# Fitting a minibinder to a Rummeliibacillus DUF5082 protein

A tyrosine, with its broad ring and polar tip, marks the helical face of the target, a DUF5082 domain-containing protein from Rummeliibacillus. A 91-residue minibinder lays two helices along this face. Every structure here is computed, and every gain or loss in binding is an estimate rather than a measurement.

Target sequence: MSLAYYYALLREKQEQLRRLQACSNQLHLHQQEFIEYESNITQPTLSSKTWQGVLATKFDQTRHEQMLTKYRELDGQQFNSVYTVIAEKMSSLQSEISAIKEIIRSLEAARAAERAKSK

Starting binder: DSKKNRKKILRFLLKKLAEVLVLLIINLNVDDDAIDAVEDFVESTAEILIDIAKDVDDDEIRKALKSFKDNDDDDSEKSPKKMAKKLEKLA

The two are predicted to dock like this:
């Protein structure tokens, strides 16, 4: 409606875009911590002194491998899914920002034309 | 030794999941696709945490994590905000 309304909307959308970019950057930092922590998952402490200890160690290795598979799925697939959603939302905001800028430019041109008529 | 190491892994993952969830809630709680992506991330992470929690005999954490994976379609109790609060309490 008013020029002031669209300037406020523009600032709101620009702030949302900036926050999503910061969110993506921070998410990369968290993902890096997950990657670096992987070594604590891949290298179990194995010790066996009895037949029961050998069976427990083998069972423990199987559970460990299953857990590592899920960990790697999280790091690769699930983080990538979240990045995709962030990128899609950022693209949508960029389109909205462009549209709002077009509206502002049109309103400013109309205002300037009115002022040129009324001397 | 193995259980002790898995407790350390569990605490790390709980802390990081809580931090990631807070980050995502603040910035992605704006449409259904973003909410679905956050829920998928939580479900995948919860599978890892449940497996570890079984190994360390922590029934409180295990039961809390299973609530994230219930098949019920009453989703108001499973919001990402409630999940983040539960994870912070468990860590």
């Amino acid at each position: 409606m008013s020029l002031a309304y669209y300037y406020a909307l523009l600032r709101e959308k620009q702030e949302q875009l900036r926050r999503l970019q910061a969110c993506s950057n921070q998410l990369h930092l968290h993902q890096q911590e997950f990657i670096e922590y992987e070594s604590n998952i891949t290298q179990p402490t194995l010790s066996s002194k009895t037949w029961q200890g050998v069976l427990a160690t083998k069972f423990d290795q199987t559970r460990h491998e299953q857990m590592l598979t899920k960990y790697r799925e999280l790091d690769g697939q699930q983080f990538n899914s979240v990045y995709t959603v962030i990128a899609e939302k950022m693209s949508s905001l960029q389109s909205e920002i462009s549209a709002i800028k077009e509206i502002i430019r049109s309103l400013e041109a109309a205002r300037a034309a009115e002022r040129a008529k009324s001397k | 030794d193995s259980k002790k190491n898995r407790k350390k892994i569990l605490r790390f993952l709980l802390k990081k999941l809580a931090e990631v969830l807070v980050l995502l809630i603040i910035n992605l709680n704006v449409d259904d696709d973003a909410i679905d992506a956050v829920e998928d991330f939580v479900e995948s992470t919860a599978e890892i945490l449940i497996d570890i929690a079984k190994d360390v005999d922590d029934d409180e954490i295990r039961k809390a994590l299973k609530s994230f994976k219930d098949n019920d379609d009453d989703d108001s109790e499973k919001s990402p905000k409630k999940m983040a609060k539960k994870l912070e309490k468990l860590a």

The tyrosine is target Y37. Replacements always belong to the binder, and the residues they contact belong to the target. Each design is built from and compared with the working design, the best so far.

## F12M+E47S+I52V

Binder F12 rests on target Y37 and I52 on M67, while E47 has no steady partner. Is F12M+E47S+I52V affinity-enhancing, affinity-reducing or affinity-neutral?

Prediction: Affinity-reducing. No reliable pose emerges, so the new contacts are unknown. Losing the ring against Y37 may contribute.

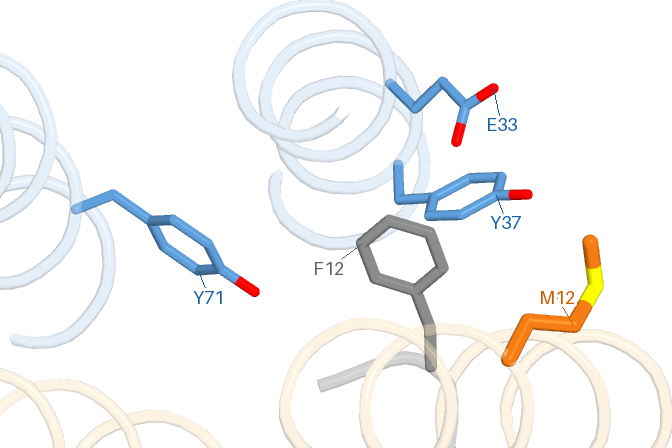
F12M near target E33, Y37 and Y71, with the old side chain gray, the new one orange and target residues blue. Each close-up shows one of several predicted models, with close polar atoms joined by dashes; the description keeps to bonds found in a majority of the models.

## R6W

Binder R6 forms a salt bridge with target D60. Is binding lost with R6W?

Prediction: Yes, it declines, and the placement is uncertain. Tryptophan cannot keep the salt bridge and, in this background, apparently does not make up for it.

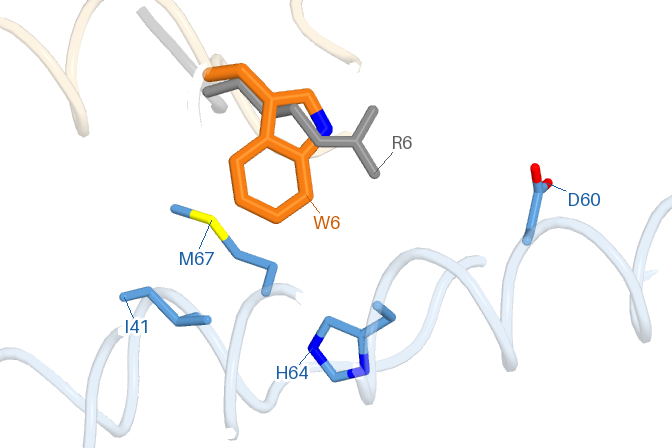
R6W near target I41, D60, H64 and M67.

## D31N+I52F+K54D

Binder D31 grazes target K89, I52 meets M67, and K54 has no lasting contact. What would you expect from D31N+I52F+K54D?

Prediction: Likely weaker binding. Without a dependable pose, crowding near M67 cannot be distinguished from the charge changes.

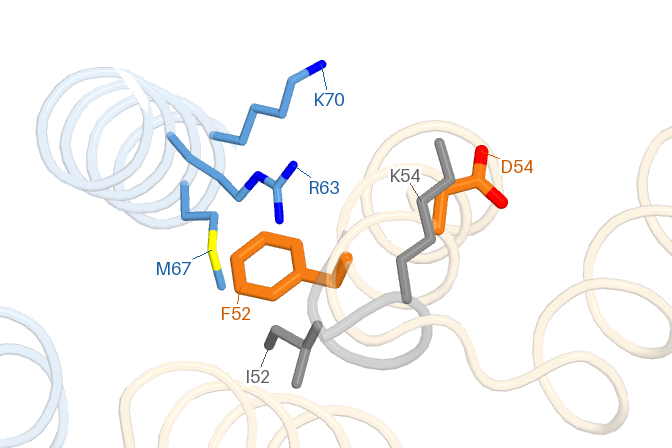
I52F and K54D near target R63, M67 and K70.

## I9V+V20T

Binder I9 lies against target Y37 and I41, and V20 against H30. If I introduce I9V+V20T, does binding go down?

Prediction: Yes, it drops, with no trustworthy pose. Both replacements reduce hydrophobic surface on the first helix, and either could matter.

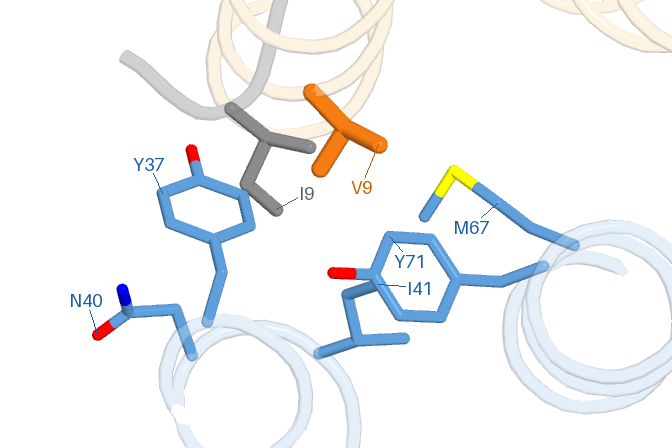
I9V near target Y37, N40 and I41.

## L23F+D33N+E47D

Binder L23 nestles among target C23, Q26 and L27. Binder D33 skims V85, and E47 has no regular partner. Does L23F+D33N+E47D make the association less stable?

Prediction: Yes, it becomes less stable. The phenylalanine may be too bulky, but the unresolved pose leaves this open.

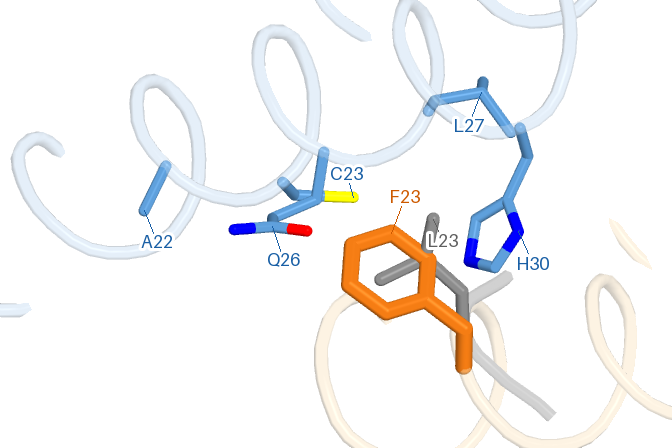
L23F near target C23, Q26 and L27.

## N5H+R6W+A37V

Binder N5 brushes target N40, R6 pairs with D60, and A37 touches V85. What's the binding verdict on N5H+R6W+A37V?

Prediction: Favorable, with stronger binding. H5 hydrogen-bonds to the backbone of target N40 and meets Q43, W6 lies on H64 and M67, and V37 reaches S81, V82 and V85. Binder L17 also gains target F34, and D51 a salt bridge with K70.

Since R6W alone is predicted to weaken binding, added packing from its companions may be what lets the tryptophan settle. This becomes the working design.

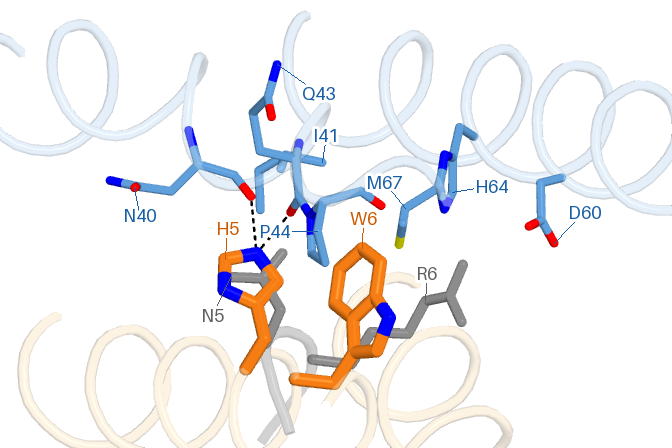
R6W and N5H near target N40, Q43, H64 and M67.

## L28Q+D55E

Binder L28 leans on target I86 and K89, and D55 forms a salt bridge with R63. Is L28Q+D55E affinity-enhancing, affinity-reducing or affinity-neutral?

Prediction: Strongly affinity-reducing, with no credible pose. Glutamate keeps its charge, so polar glutamine against I86 is the likelier cause, though neither replacement is isolated.

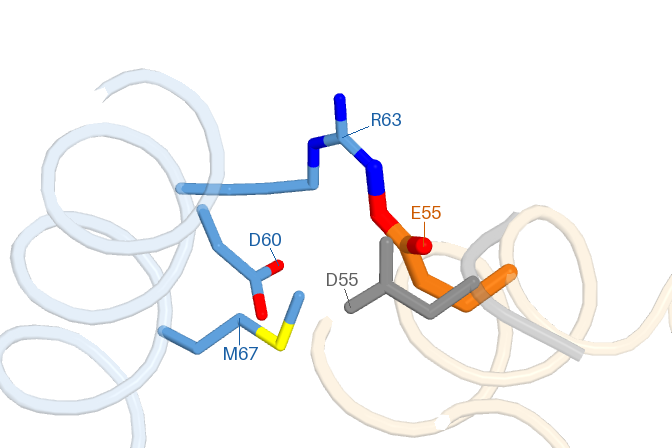
D55E near target D60, R63 and M67.

## I48V

Binder I48 sits against target K70, Y71 and L74. Is binding lost with I48V?

Prediction: No, it's gained. V48 keeps K70 and Y71 but lets go of L74. Elsewhere, binder I9 reaches target N40, N27 hydrogen-bonds to R19, and D51 meets M67. A shorter side chain may let the helices seat more closely. I48V joins the working design.

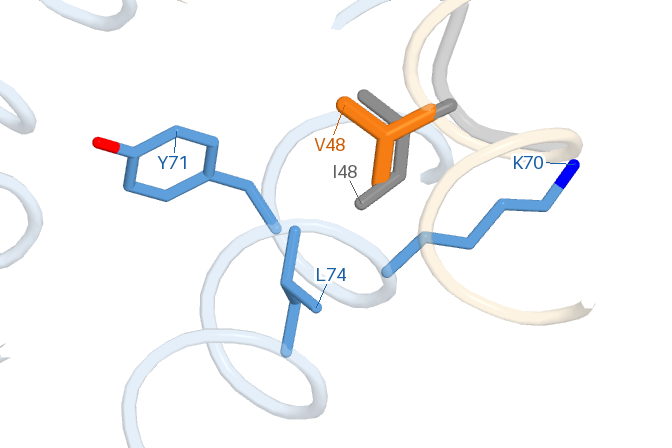
I48V near target K70, Y71 and L74.

## F12K+E47D+D51L

Binder F12 covers target Y37, and E47 grazes K70. Binder D51 touches M67 and forms a salt bridge with K70. What would you expect from F12K+E47D+D51L?

Prediction: Probably weaker binding. D47 takes over the salt bridge and L51 rests on M67 and K70, but K12 hardly reaches Y37. Binder I9 also loses Y37, and H5 its hydrogen bond, suggesting that the first helix loosens.

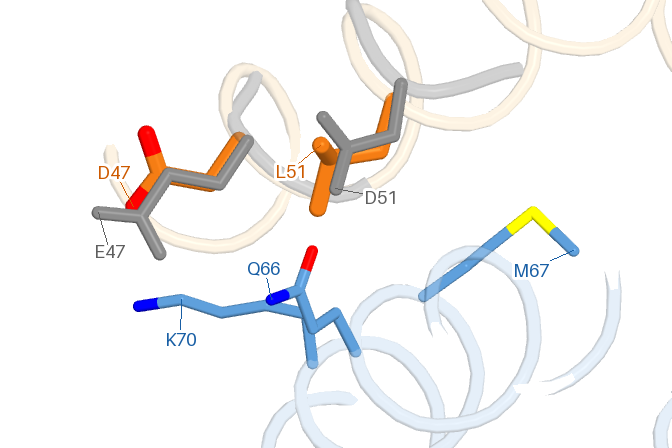
D51L and E47D near target Q66, M67 and K70.

## S2R

Binder S2 has no steady contact in the working design. If I introduce S2R, does binding go down?

Prediction: Yes, it drops sharply, even though R2 forms a salt bridge with target D60. Binder L17 loses target F34 and L74, N27 loses its bond to R19, and E19 approaches the like-charged E33. The new pairing may pull the helix out of position.

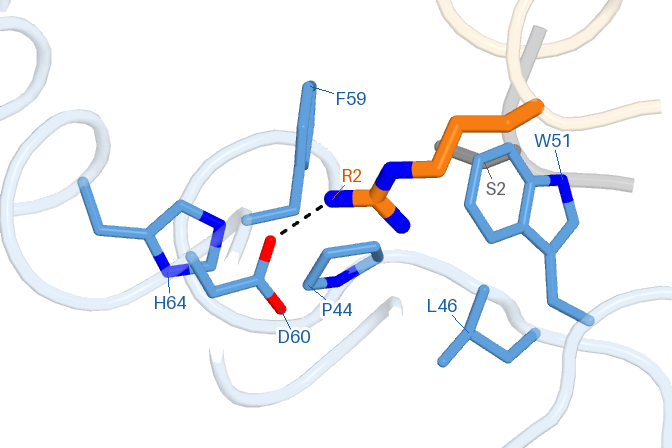
S2R near target F59, D60 and H64.

## V20T

Binder V20 is tucked against target H30, F34 and F79. Does V20T make the association less stable?

Prediction: Yes, far less stable, with no reliable pose. Threonine has nearly valine's shape, so the likely cost is burying a hydroxyl among aromatic rings.

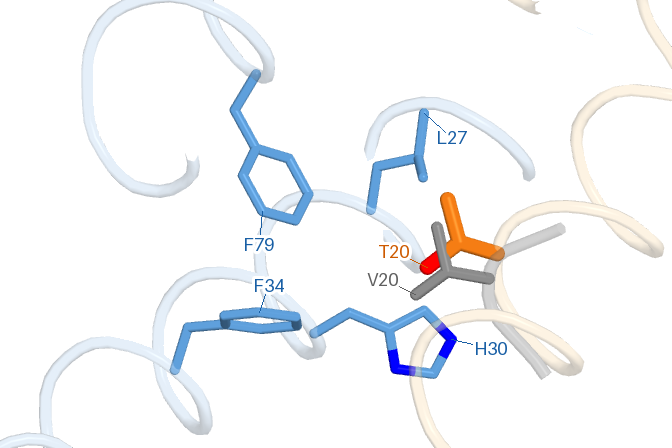
V20T near target L27, H30, F34 and F79.

## L28D

Binder L28 contacts target I86 and K89. What's the binding verdict on L28D?

Prediction: Unfavorable, with much weaker binding and an uncertain placement. Despite the nearby lysine, this spot seems to need a hydrophobic partner for I86, which also fits the L28Q design.

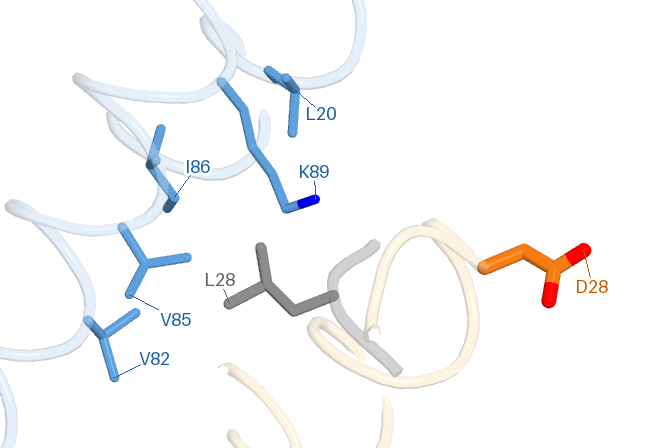
L28D, laid onto the earlier design's pose, near target L20, V85, I86 and K89.

## A34K

Binder A34 lightly touches target V85 and K89. Is A34K affinity-enhancing, affinity-reducing or affinity-neutral?

Prediction: Strongly affinity-reducing. No dependable pose is found. Lysine may be too large here, and K89 could repel it.

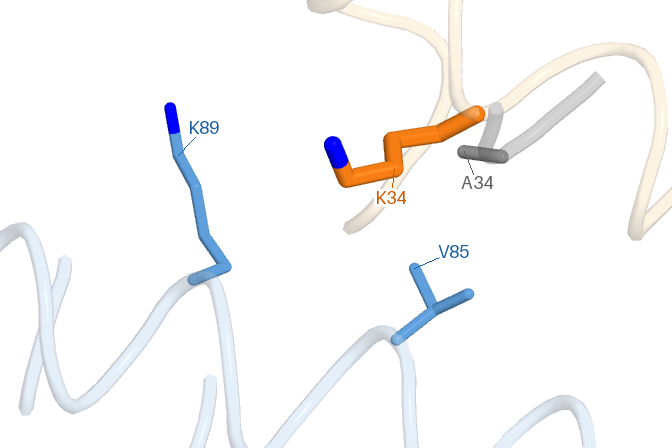
A34K near target V85 and K89.

## F12M+K16F

Binder F12 rests on target Y37, while K16 lies along F34 and forms a salt bridge with E33. Is binding lost with F12M+K16F?

Prediction: Yes, it declines steeply, leaving the pose unresolved. The ring beside Y37 and the charge facing E33 disappear together, so either loss could be responsible.

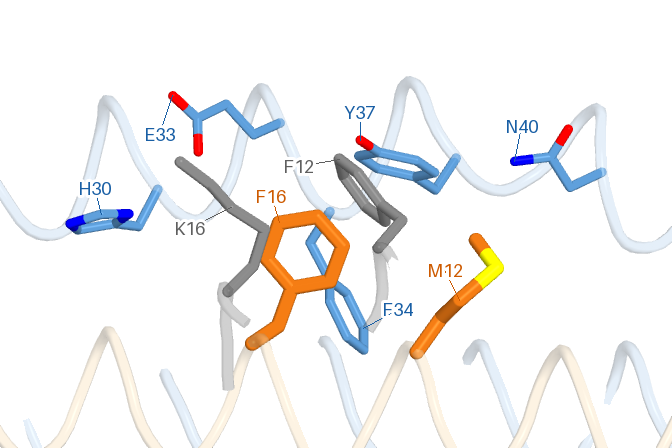
K16F and F12M near target E33, F34 and Y37.

## L23V+I26D+F41L

Binder L23 meets target Q26 and L27, I26 skims R19, and F41 spans L74, Q78 and F79. What would you expect from L23V+I26D+F41L?

Prediction: Likely much weaker binding, with no trustworthy pose. Shrinking hydrophobic side chains on both helices may leave gaps, but no replacement can be singled out.

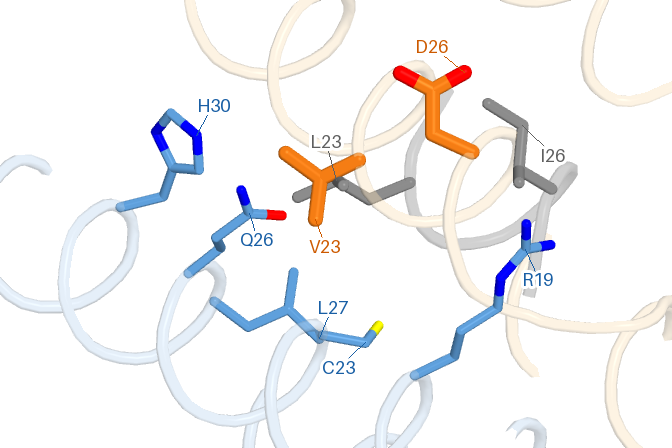
L23V and I26D near target R19, Q26 and L27.

## F12W+I52V

Binder F12 lies on target Y37, and I52 on M67. If I introduce F12W+I52V, does binding go down?

Prediction: No, it goes up. W12 spreads across target E33, F34 and Y37, while V52 only brushes M67. Binder L13 loses target Y71, and N27 its bond to R19. The broader ring plausibly outweighs these losses, although its effect is not isolated. Both replacements enter the working design.

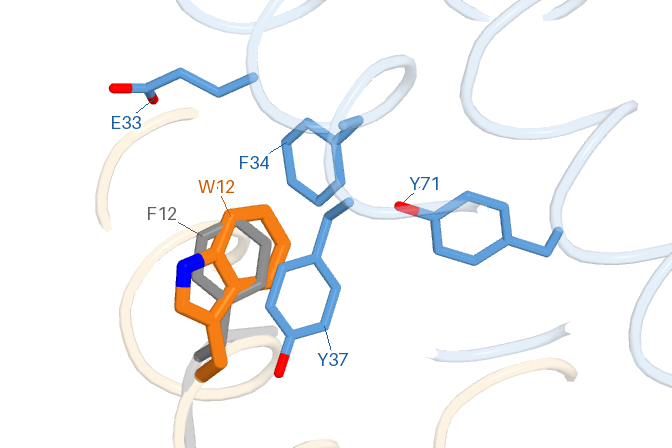
F12W near target E33, F34 and Y37.

## L23Q+D31E+A34W

Binder L23 touches target Q26 and L27, D31 forms a salt bridge with K89, and A34 grazes V85. Does L23Q+D31E+A34W make the association less stable?

Prediction: Yes, far less stable. E31 keeps the salt bridge and W34 reaches target L20, V85, I86 and K89, but Q23 loses L27. Binder L17 also leaves F34 and L74, and W6 leaves I41. The added bulk or the polar glutamine may disturb the overall fit.

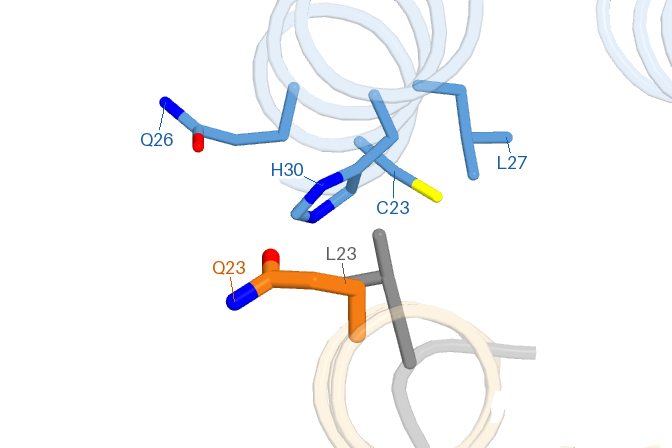
L23Q near target C23, Q26, L27 and H30.

## S44D+E47S

Binder S44 rests against target Q78, and E47 just reaches K70. What's the binding verdict on S44D+E47S?

Prediction: Unfavorable, with much weaker binding. D44 adds a hydrogen bond to Q78, and S47 still skims K70. Binder V20 loses target F79, while L13 regains Y71. These modest shifts do not explain so large a drop.

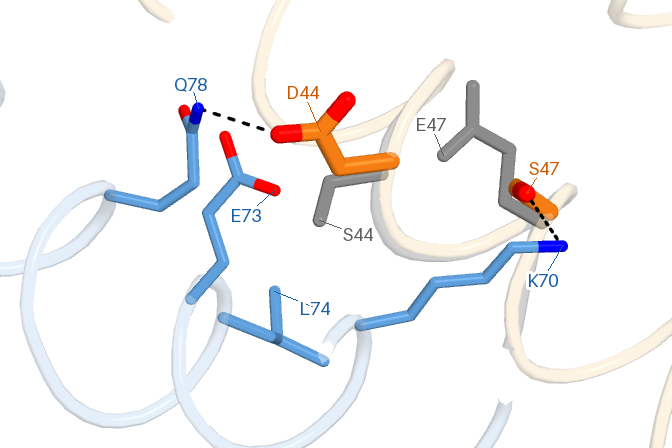
S44D and E47S near target K70, L74 and Q78.

## What this target wants from a binder

The best design carries N5H+R6W+F12W+A37V+I48V+I52V. It has a confident modelled interface and is predicted to bind far better than the start.

Final binder: DSKKHWKKILRWLLKKLAEVLVLLIINLNVDDDAIDVVEDFVESTAEVLIDVAKDVDDDEIRKALKSFKDNDDDDSEKSPKKMAKKLEKLA

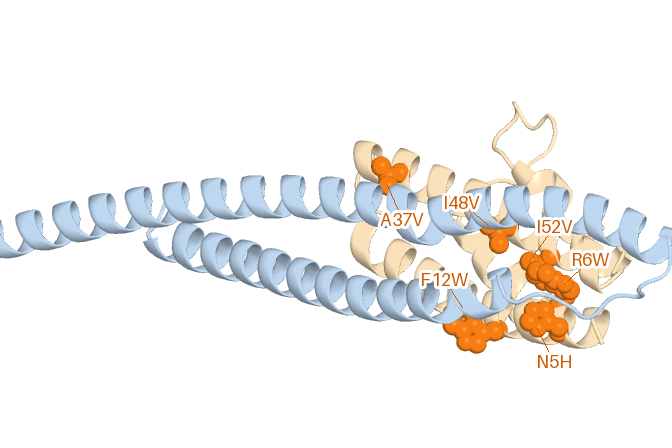
The final complex, with the target pale blue, the binder pale orange and side chains that differ from the start as orange spheres.

On the binder's first helix, the predictions favor a broad aromatic at 12 against target F34 and Y37, and nonpolar side chains at 20 beside F79 and at 28 beside I86. Binder I9, L13, L17, L23 and L24 fill out this hydrophobic stripe. Tryptophan at 6, against target I41, H64 and M67, is favored together with H5 and V37, but not alone.

On the second helix, they favor valine at 48 by target K70 and Y71, with V37 against V82 and V85 and F41 retained against L74 and F79. Salt bridges join binder K16, D31, D51 and D55 to target E33, K89, K70 and R63 respectively, though none is tested separately.

The predictions argue against polar side chains at binder 20 and 28, arginine at 2 and, less certainly, bulk at 34 or removing the ring at 12. A new salt bridge or hydrogen bond is not expected to pay off when the central hydrophobic packing loosens with it.